An arginine on one helix of an ArsR family transcriptional regulator from Gammaproteobacteria offers a binder both a positive charge and a long aliphatic stem to lie against. It belongs to a site that mixes basic and hydrophobic side chains, approached here by a nanobody of 116 residues. All structures and outcomes are computed rather than measured, so the effects on binding are predictions that no experiment has tested.

The target sequence, possibly a single domain, is: MDNQHTIAIFEALSSVVRLDAFRLLVRMGKEGMVAGEMAKTLTVSPANLSFHLKALTQAGLLAVEQQGRFQRYRANIPVIVERIP

The starting nanobody, numbered sequentially rather than by an antibody scheme, is: EVQLVESGGGLVQAGGSLRLSCAASGSLSDVLIMGWYRQAPGKQRVVVASINEFGDTSYSNSVKGRFTISRDNAKNTVYLQMNSLKPEDTAVYYCWLLLPSIRFYWGQGTQVTVSS

In silico complex, binder last:
Amino acid sequence: MDNQHTIAIFEALSSVVRLDAFRLLVRMGKEGMVAGEMAKTLTVSPANLSFHLKALTQAGLLAVEQQGRFQRYRANIPVIVERIP
Amino acid sequence: EVQLVESGGGLVQAGGSLRLSCAASGSLSDVLIMGWYRQAPGKQRVVVASINEFGDTSYSNSVKGRFTISRDNAKNTVYLQMNSLKPEDTAVYYCWLLLPSIRFYWGQGTQVTVSS
């Protein structure tokens, strides 16, 4: 209960789209997933997903790598674990 | 609710080995990811290693090649094999887990002390 304090992260994960995107990336592990495939998997428009991925990245919850014209996202687990009070 | 119990800590000379175990119990769903963090006196906690439900592992650079994380999904148990221990590995080690609900749990910790 008190081990679940996630206030600083809570607002970034308060959207169903952002929550589902984060869960997906945790399951993808070190490989992560390119944004286009995430949009298909989550059944959301690429533009809508791009907005949410930027918000998660700004909060430190995701890392992004440019792979040519594709952007690959990964969950940033250490930031979450180390920031939870 | 969820409880995590660490074991396997202790005092060891530099160059030695220890194996930590952590058993999770309580109201568990499929655990999304499990891991270990450590905290030395006066320092911030640092994630040491993690392993997701499919066995994908990640390590901090300071322990890569020396520590190995593994997981027994049937027992909801995570292990940390620590080889080639150094004095700077001295810390309290905590296991942690993440449920699909994006809730974190961690235990009370187990002390690891590496003497030179």
């Amino acid at each position: 209960m008190d081990n679940q304090h996630t206030i600083a992260i809570f607002e970034a994960l308060s959207s169903v789209v952002r929550l589902d995107a984060f869960r997906l990336l945790v399951r993808m592990g070190k490989e992560g997933m390119v944004a286009g495939e995430m949009a298909k998997t989550l059944t959301v428009s690429p533009a809508n997903l791009s907005f949410h991925l930027k918000a998660l990245t700004q909060a430190g919850l995701l890392a992004v790598e440019q792979q040519g014209r594709f952007q690959r996202y990964r969950a940033n687990i250490p930031v979450i674990v180390e920031r939870i009070p | 609710e969820v409880q995590l119990v660490e074991s396997g800590g202790g005092l060891v000379q530099a160059g030695g080995s220890l194996r930590l175990s952590c058993a999770a119990s309580g109201s568990l769903s499929d655990v999304l990811i499990m891991g270990w963090y450590r905290q030395a006196p006066g320092k911030q906690r640092v994630v040491v290693a993690s392993i997701n439900e499919f066995g994908d592992t990640s390590y901090s650079n300071s322990v890569k090649g020396r520590f190995t994380i593994s997981r027994d999904n049937a027992k909801n148990t995570v292990y940390l094999q620590m080889n080639s221990l150094k004095p700077e590995d001295t810390a309290v080690y905590y296991c942690w887990l993440l449920l699909p609900s994006i809730r974190f749990y961690w235990g009370q910790g187990t002390q690891v002390t590496v003497s030179s």

At the outset, the nanobody's CDR1 and CDR2 cover target residues Val26 to Lys30, including that arginine, Arg27. CDR3 reaches target Leu19, Phe22 and Arg23 and, with the framework, the stretch from Ile77 to Ile84. Each design mutates the template, the best nanobody so far, and is compared with it.

With Phe54→Trp in CDR2, the modelled interface deteriorates. The phenylalanine rests against target Arg27, whereas the tryptophan only grazes it. Aromatic rings often stack well with arginine, but the larger indole may be hard to accommodate here.

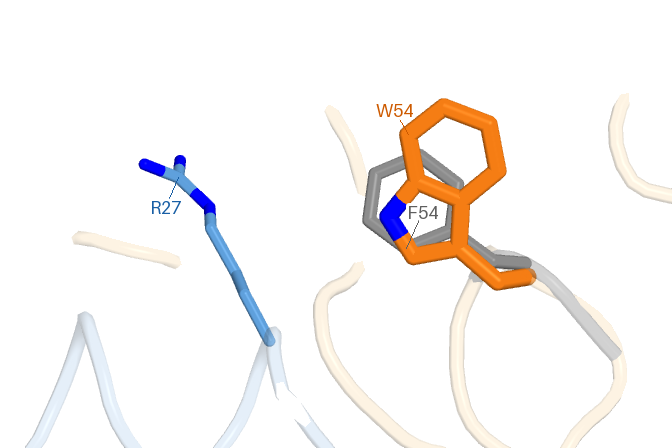
Phe54→Trp beside target Arg27, with the old side chain in gray, the new one in orange and target residues in blue. Throughout, dashed lines are the polar contacts of just the one model drawn; the description keeps to bonds found in a majority of the models.

Pro100→His in CDR3 improves the modelled interface and enters the template. Both residues hydrogen-bond to target Arg23 through their backbone, so the contacts do not explain the gain. Releasing the proline's constraint on the loop, or placing a polar group near the target's arginines, may contribute.

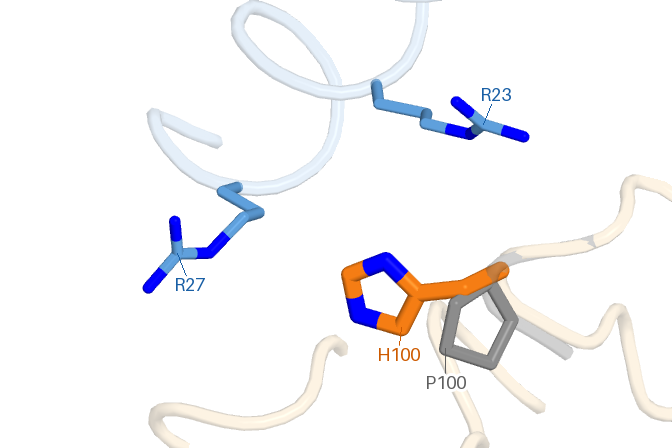
Pro100→His with target Arg23 and Arg27.

His100→Asn leaves the modelled interface essentially unchanged, and histidine stays. The asparagine keeps the backbone bond to target Arg23, lies against that residue and adds hydrogen bonds to Arg23 and Arg27. Such bonds may do little more than replace those made with water.

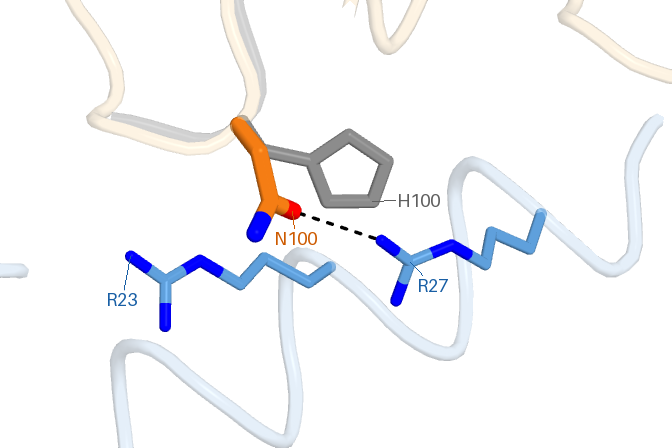
His100→Asn with target Arg23 and Arg27.

After Ser58→Asp in CDR2, the modelled interface improves, and the mutation is carried forward. The serine has no persistent contact with the target, while the aspartate settles against target Lys30, where the nanobody's Asp56 gives up its close packing. A negative charge near the lysine is plausibly favorable, although Asp58 forms no salt bridge.

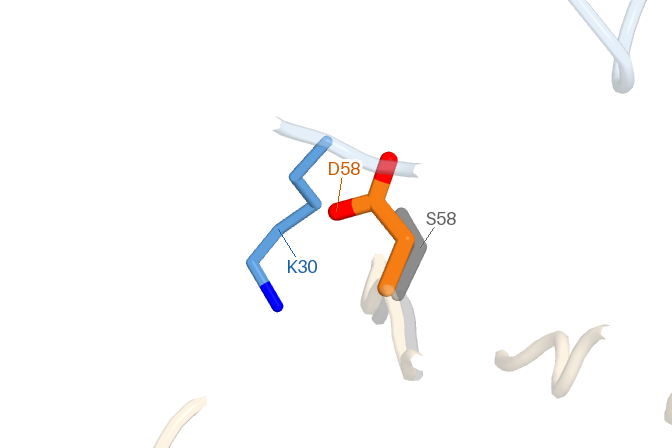
Ser58→Asp with target Lys30.

Asn52→Asp, also in CDR2, causes a sharp deterioration of the modelled interface. The asparagine hydrogen-bonds to the backbone of target Val26 and Arg27, but the aspartate holds no stable contact. The nanobody shifts: its Leu32, Ile33 and Glu53 lose their packing with target Arg23, Val26 and Arg27, respectively, while its Phe104 and Trp106 move against target Ile84. The likely cause is that an amide can donate hydrogen bonds to backbone carbonyls, whereas a carboxylate of almost the same shape cannot.

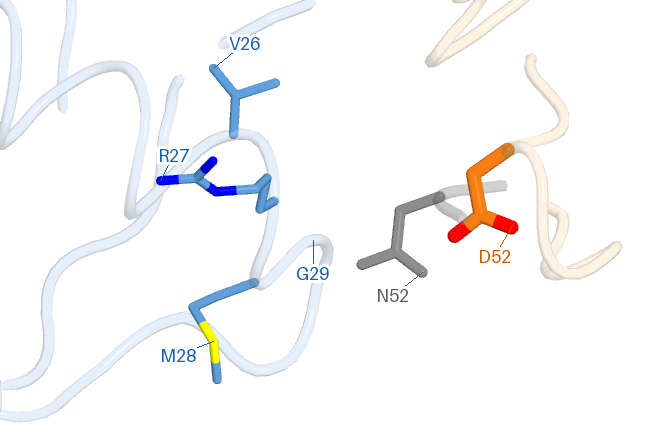
Asn52→Asp with target Val26, Arg27, Met28 and Gly29.

The modelled interface deteriorates with Asp58→Glu + His100→Gln. Glu58 still lies against target Lys30, and Gln100 retains both the backbone bond to target Arg23 and a hydrogen bond to Arg27 that His100 makes in the current template. However, the nanobody's Asp56 loses its salt bridge to Lys30. The longer acid may disturb its neighbor, but the two mutations' effects cannot be separated.

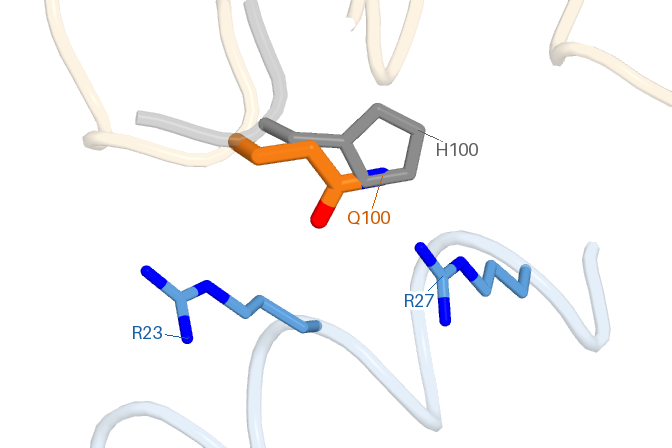
His100→Gln with target Arg23 and Arg27.

Glu53→Pro in CDR2 makes the modelled interface deteriorate. The glutamate lies along target Arg27 and forms a salt bridge with it, and the proline does neither. New contact between the nanobody's His100 and target Arg23 apparently fails to make up for the lost pairing.

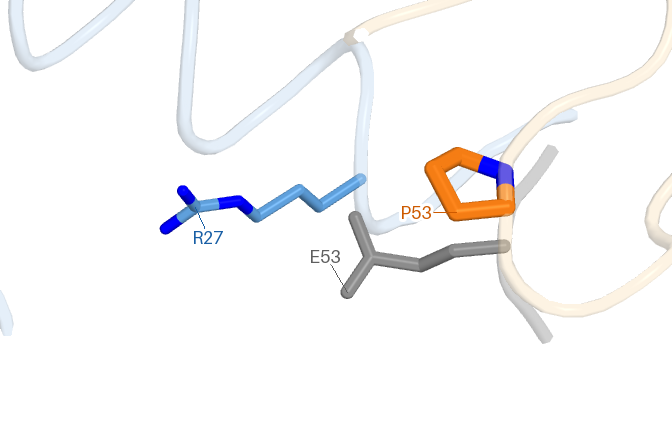
Glu53→Pro with target Arg27.

For Thr57→Asn + Ile102→Val, the modelled interface holds about level, and the template stands. In CDR2, residue 57 bonds to target Lys30 through its backbone, an interaction that survives the exchange of side chains. In CDR3, the shorter valine still meets target Leu19 but no longer Phe22. Slight trimming of this hydrophobic residue seems tolerable, at least in this pair.

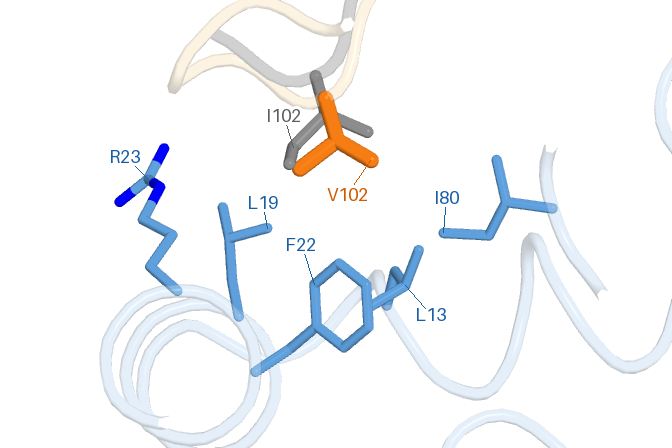
Ile102→Val with target Leu13, Leu19, Phe22, Arg23 and Ile80.

Under Glu53→Gln, the modelled interface deteriorates. Glutamine preserves the glutamate's shape and its contact with target Arg27 but cannot form the salt bridge, and the nanobody's His100 again moves against target Arg23. This nearly isolates the charge as the useful property of Glu53.

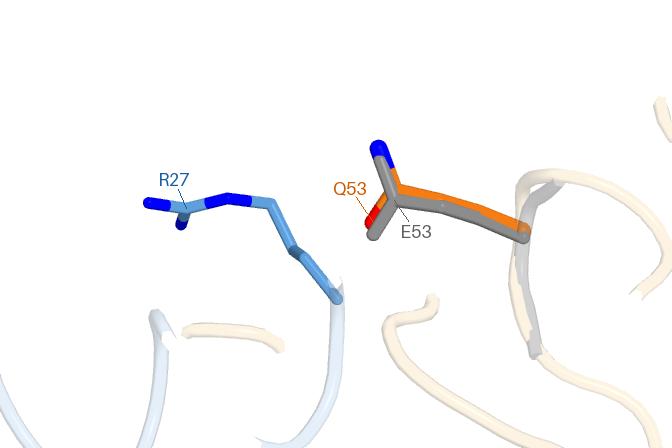
Glu53→Gln with target Arg27.

Phe54→Val + Asp56→Leu improves the modelled interface, and both CDR2 mutations join the template. Val54 only brushes target Arg27, against which the phenylalanine rested. Leu56 skims target Arg27, Met28 and Gly29, giving up the aspartate's firmer contact with Gly29, its hydrogen bond to the Lys30 backbone and its salt bridge to that lysine. The nanobody's Thr57 also loses its backbone bond to Lys30, while its Ile102 gains contact with target Leu13. These mostly lost contacts do not account for the improvement, and neither mutation can be credited alone. They do suggest that neither the ring at 54 nor the Asp56 salt bridge is indispensable.

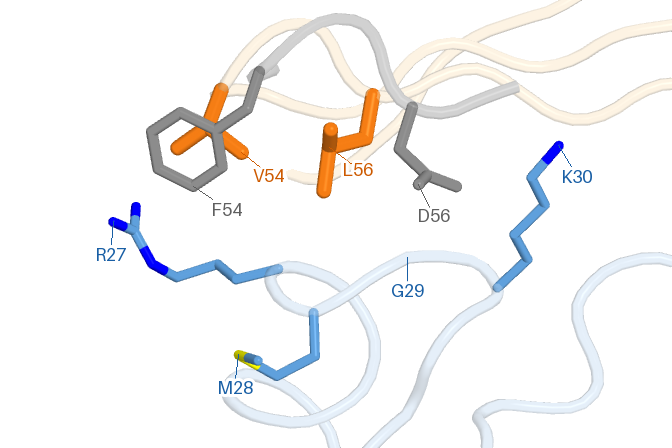
Phe54→Val + Asp56→Leu with target Arg27, Met28, Gly29 and Lys30.

Ile102→Asn brings a deterioration of the modelled interface. The isoleucine nestles among target Leu13, Leu19 and Phe22, whereas the asparagine makes only glancing contact with target Ile7, Ala8, Ile9 and Leu13. A polar amide is probably a poor match for this hydrophobic patch, which a valine could still partly cover.

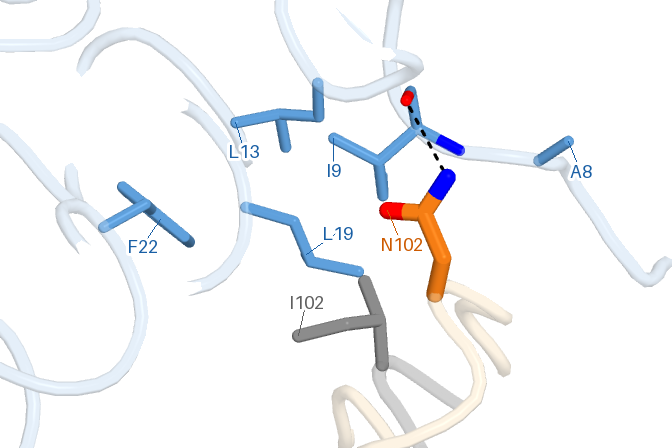
Ile102→Asn with target Ala8, Ile9, Leu13, Leu19 and Phe22.

The modelled interface deteriorates markedly with Leu32→Asn + Glu53→Ile. In CDR1, the leucine sits against target Arg23 and Val26, which the asparagine hardly reaches. Ile53 loses the salt bridge and most of the contact with target Arg27. Elsewhere, the nanobody's Trp106 leaves target Pro85 and its His100 gains contact with Arg23. Removing hydrophobic packing and a charge pair together may explain the size of the loss.

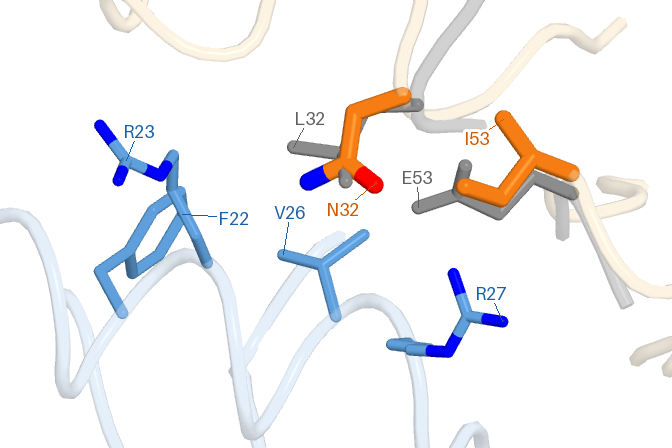
Leu32→Asn + Glu53→Ile with target Phe22, Arg23, Val26 and Arg27.

Leu98→Lys in CDR3 produces a severe deterioration of the modelled interface. The leucine lies against target Phe22, while the lysine variant cannot be placed on the target with confidence, so its contacts are unknown. Burying a positive charge against a hydrophobic surface, on a helix that already carries arginines, is likely to be costly.

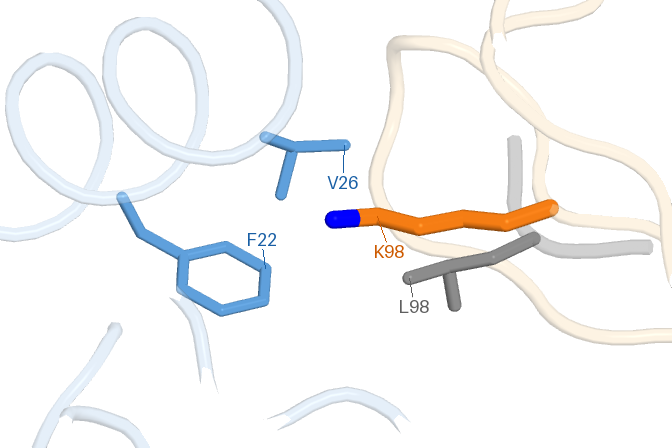
Leu98→Lys, with the variant laid onto the template's pose, beside target Phe22 and Val26.

With Ser101→Trp in CDR3, the modelled interface deteriorates. The serine is only marginally in touch with target Arg23, and the tryptophan reaches target Leu19. The added hydrophobic contact does not explain the loss, though so bulky a residue might strain the loop.

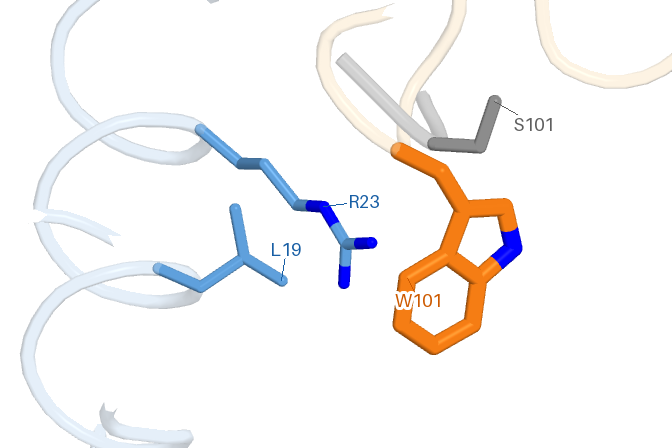
Ser101→Trp with target Leu19 and Arg23.

Leu32→Phe + Ser101→Arg makes the modelled interface deteriorate steeply, despite little change in contacts. Phe32 meets target Arg23 and Val26 as the leucine does, and Arg101, like the serine, only grazes Arg23. The ring may fit less well, or the new positive charge may be repelled by Arg23, but this pair cannot distinguish the two.

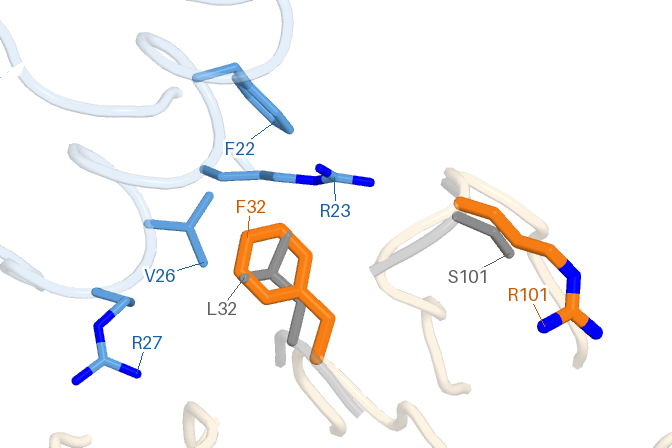
Leu32→Phe + Ser101→Arg with target Phe22, Arg23, Val26 and Arg27.

Leu32→Tyr + Asp58→Glu leads to a large deterioration of the modelled interface. No reliable binding pose emerges, so the template's contacts, Leu32 with target Arg23 and Val26 and Asp58 with target Lys30, have no counterparts to compare. Every design that replaces Leu32 fares very poorly, which hints that a medium-sized aliphatic side chain fits best, although each carries a second mutation.

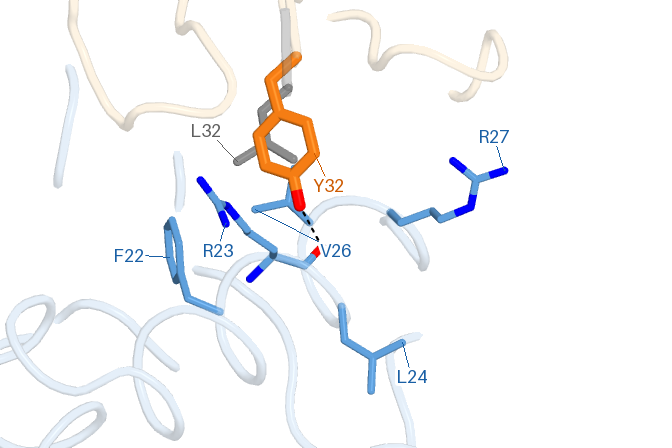
Leu32→Tyr with target Phe22, Arg23, Leu24, Val26 and Arg27.

The modelled interface deteriorates on introducing Glu53→Tyr. The tyrosine lies against target Arg27 and hydrogen-bonds to it, but offers no salt bridge. As with glutamine, neutral contact appears to be an incomplete substitute for the opposing charge.

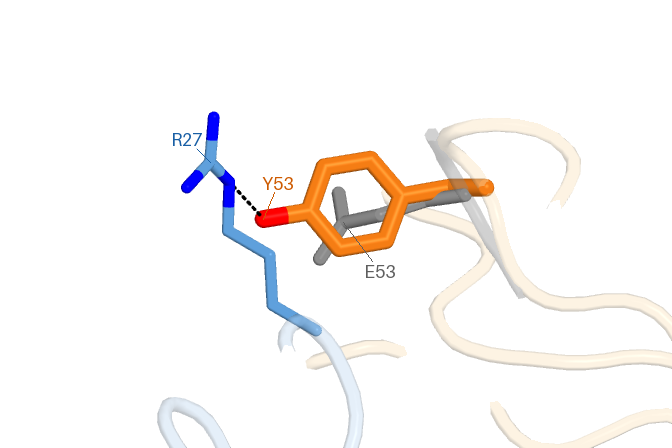
Glu53→Tyr with target Arg27.

The best design overall carries Phe54→Val + Asp56→Leu + Ser58→Asp + Pro100→His. Its modelled interface is confidently predicted and greatly improved over that of the starting nanobody.

Its sequence is: EVQLVESGGGLVQAGGSLRLSCAASGSLSDVLIMGWYRQAPGKQRVVVASINEVGLTDYSNSVKGRFTISRDNAKNTVYLQMNSLKPEDTAVYYCWLLLHSIRFYWGQGTQVTVSS

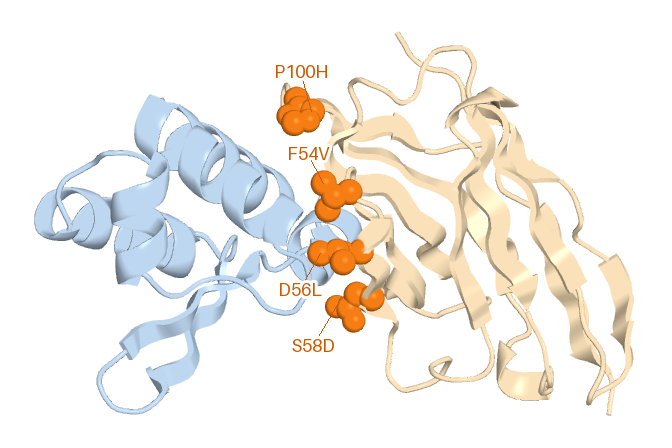
The whole final complex, with the target in pale blue, the nanobody in pale orange and the side chains that differ from the start as orange spheres.

Against this target, the predictions favor an amide at nanobody position 52 to bond with the backbone of target Val26 and Arg27, a glutamate at 53 to pair with Arg27, and an aspartate at 58 beside Lys30. They favor aliphatic side chains along the helix: Leu98 against target Phe22, isoleucine or perhaps valine at 102 near target Leu19 and, less certainly, Leu32 against target Arg23 and Val26. Histidine or asparagine suits position 100, and Val54 and Leu56 are supported only as a pair. The nanobody's Ile33, Tyr37, Arg45, Val47, Trp96, Phe104 and Trp106 engage the target from Ile77 to Pro85, mainly through hydrophobic packing and bonds involving backbone atoms, but none is varied here.

The predictions disfavor a carboxylate at 52, a neutral residue at 53, lysine at 98, a polar amide at 102 and tryptophan at 54 or 101. Added contacts alone do not reliably improve the modelled interface; what appears to matter more is that each side chain matches the charge, hydrogen bonding or hydrophobicity of the surface it meets.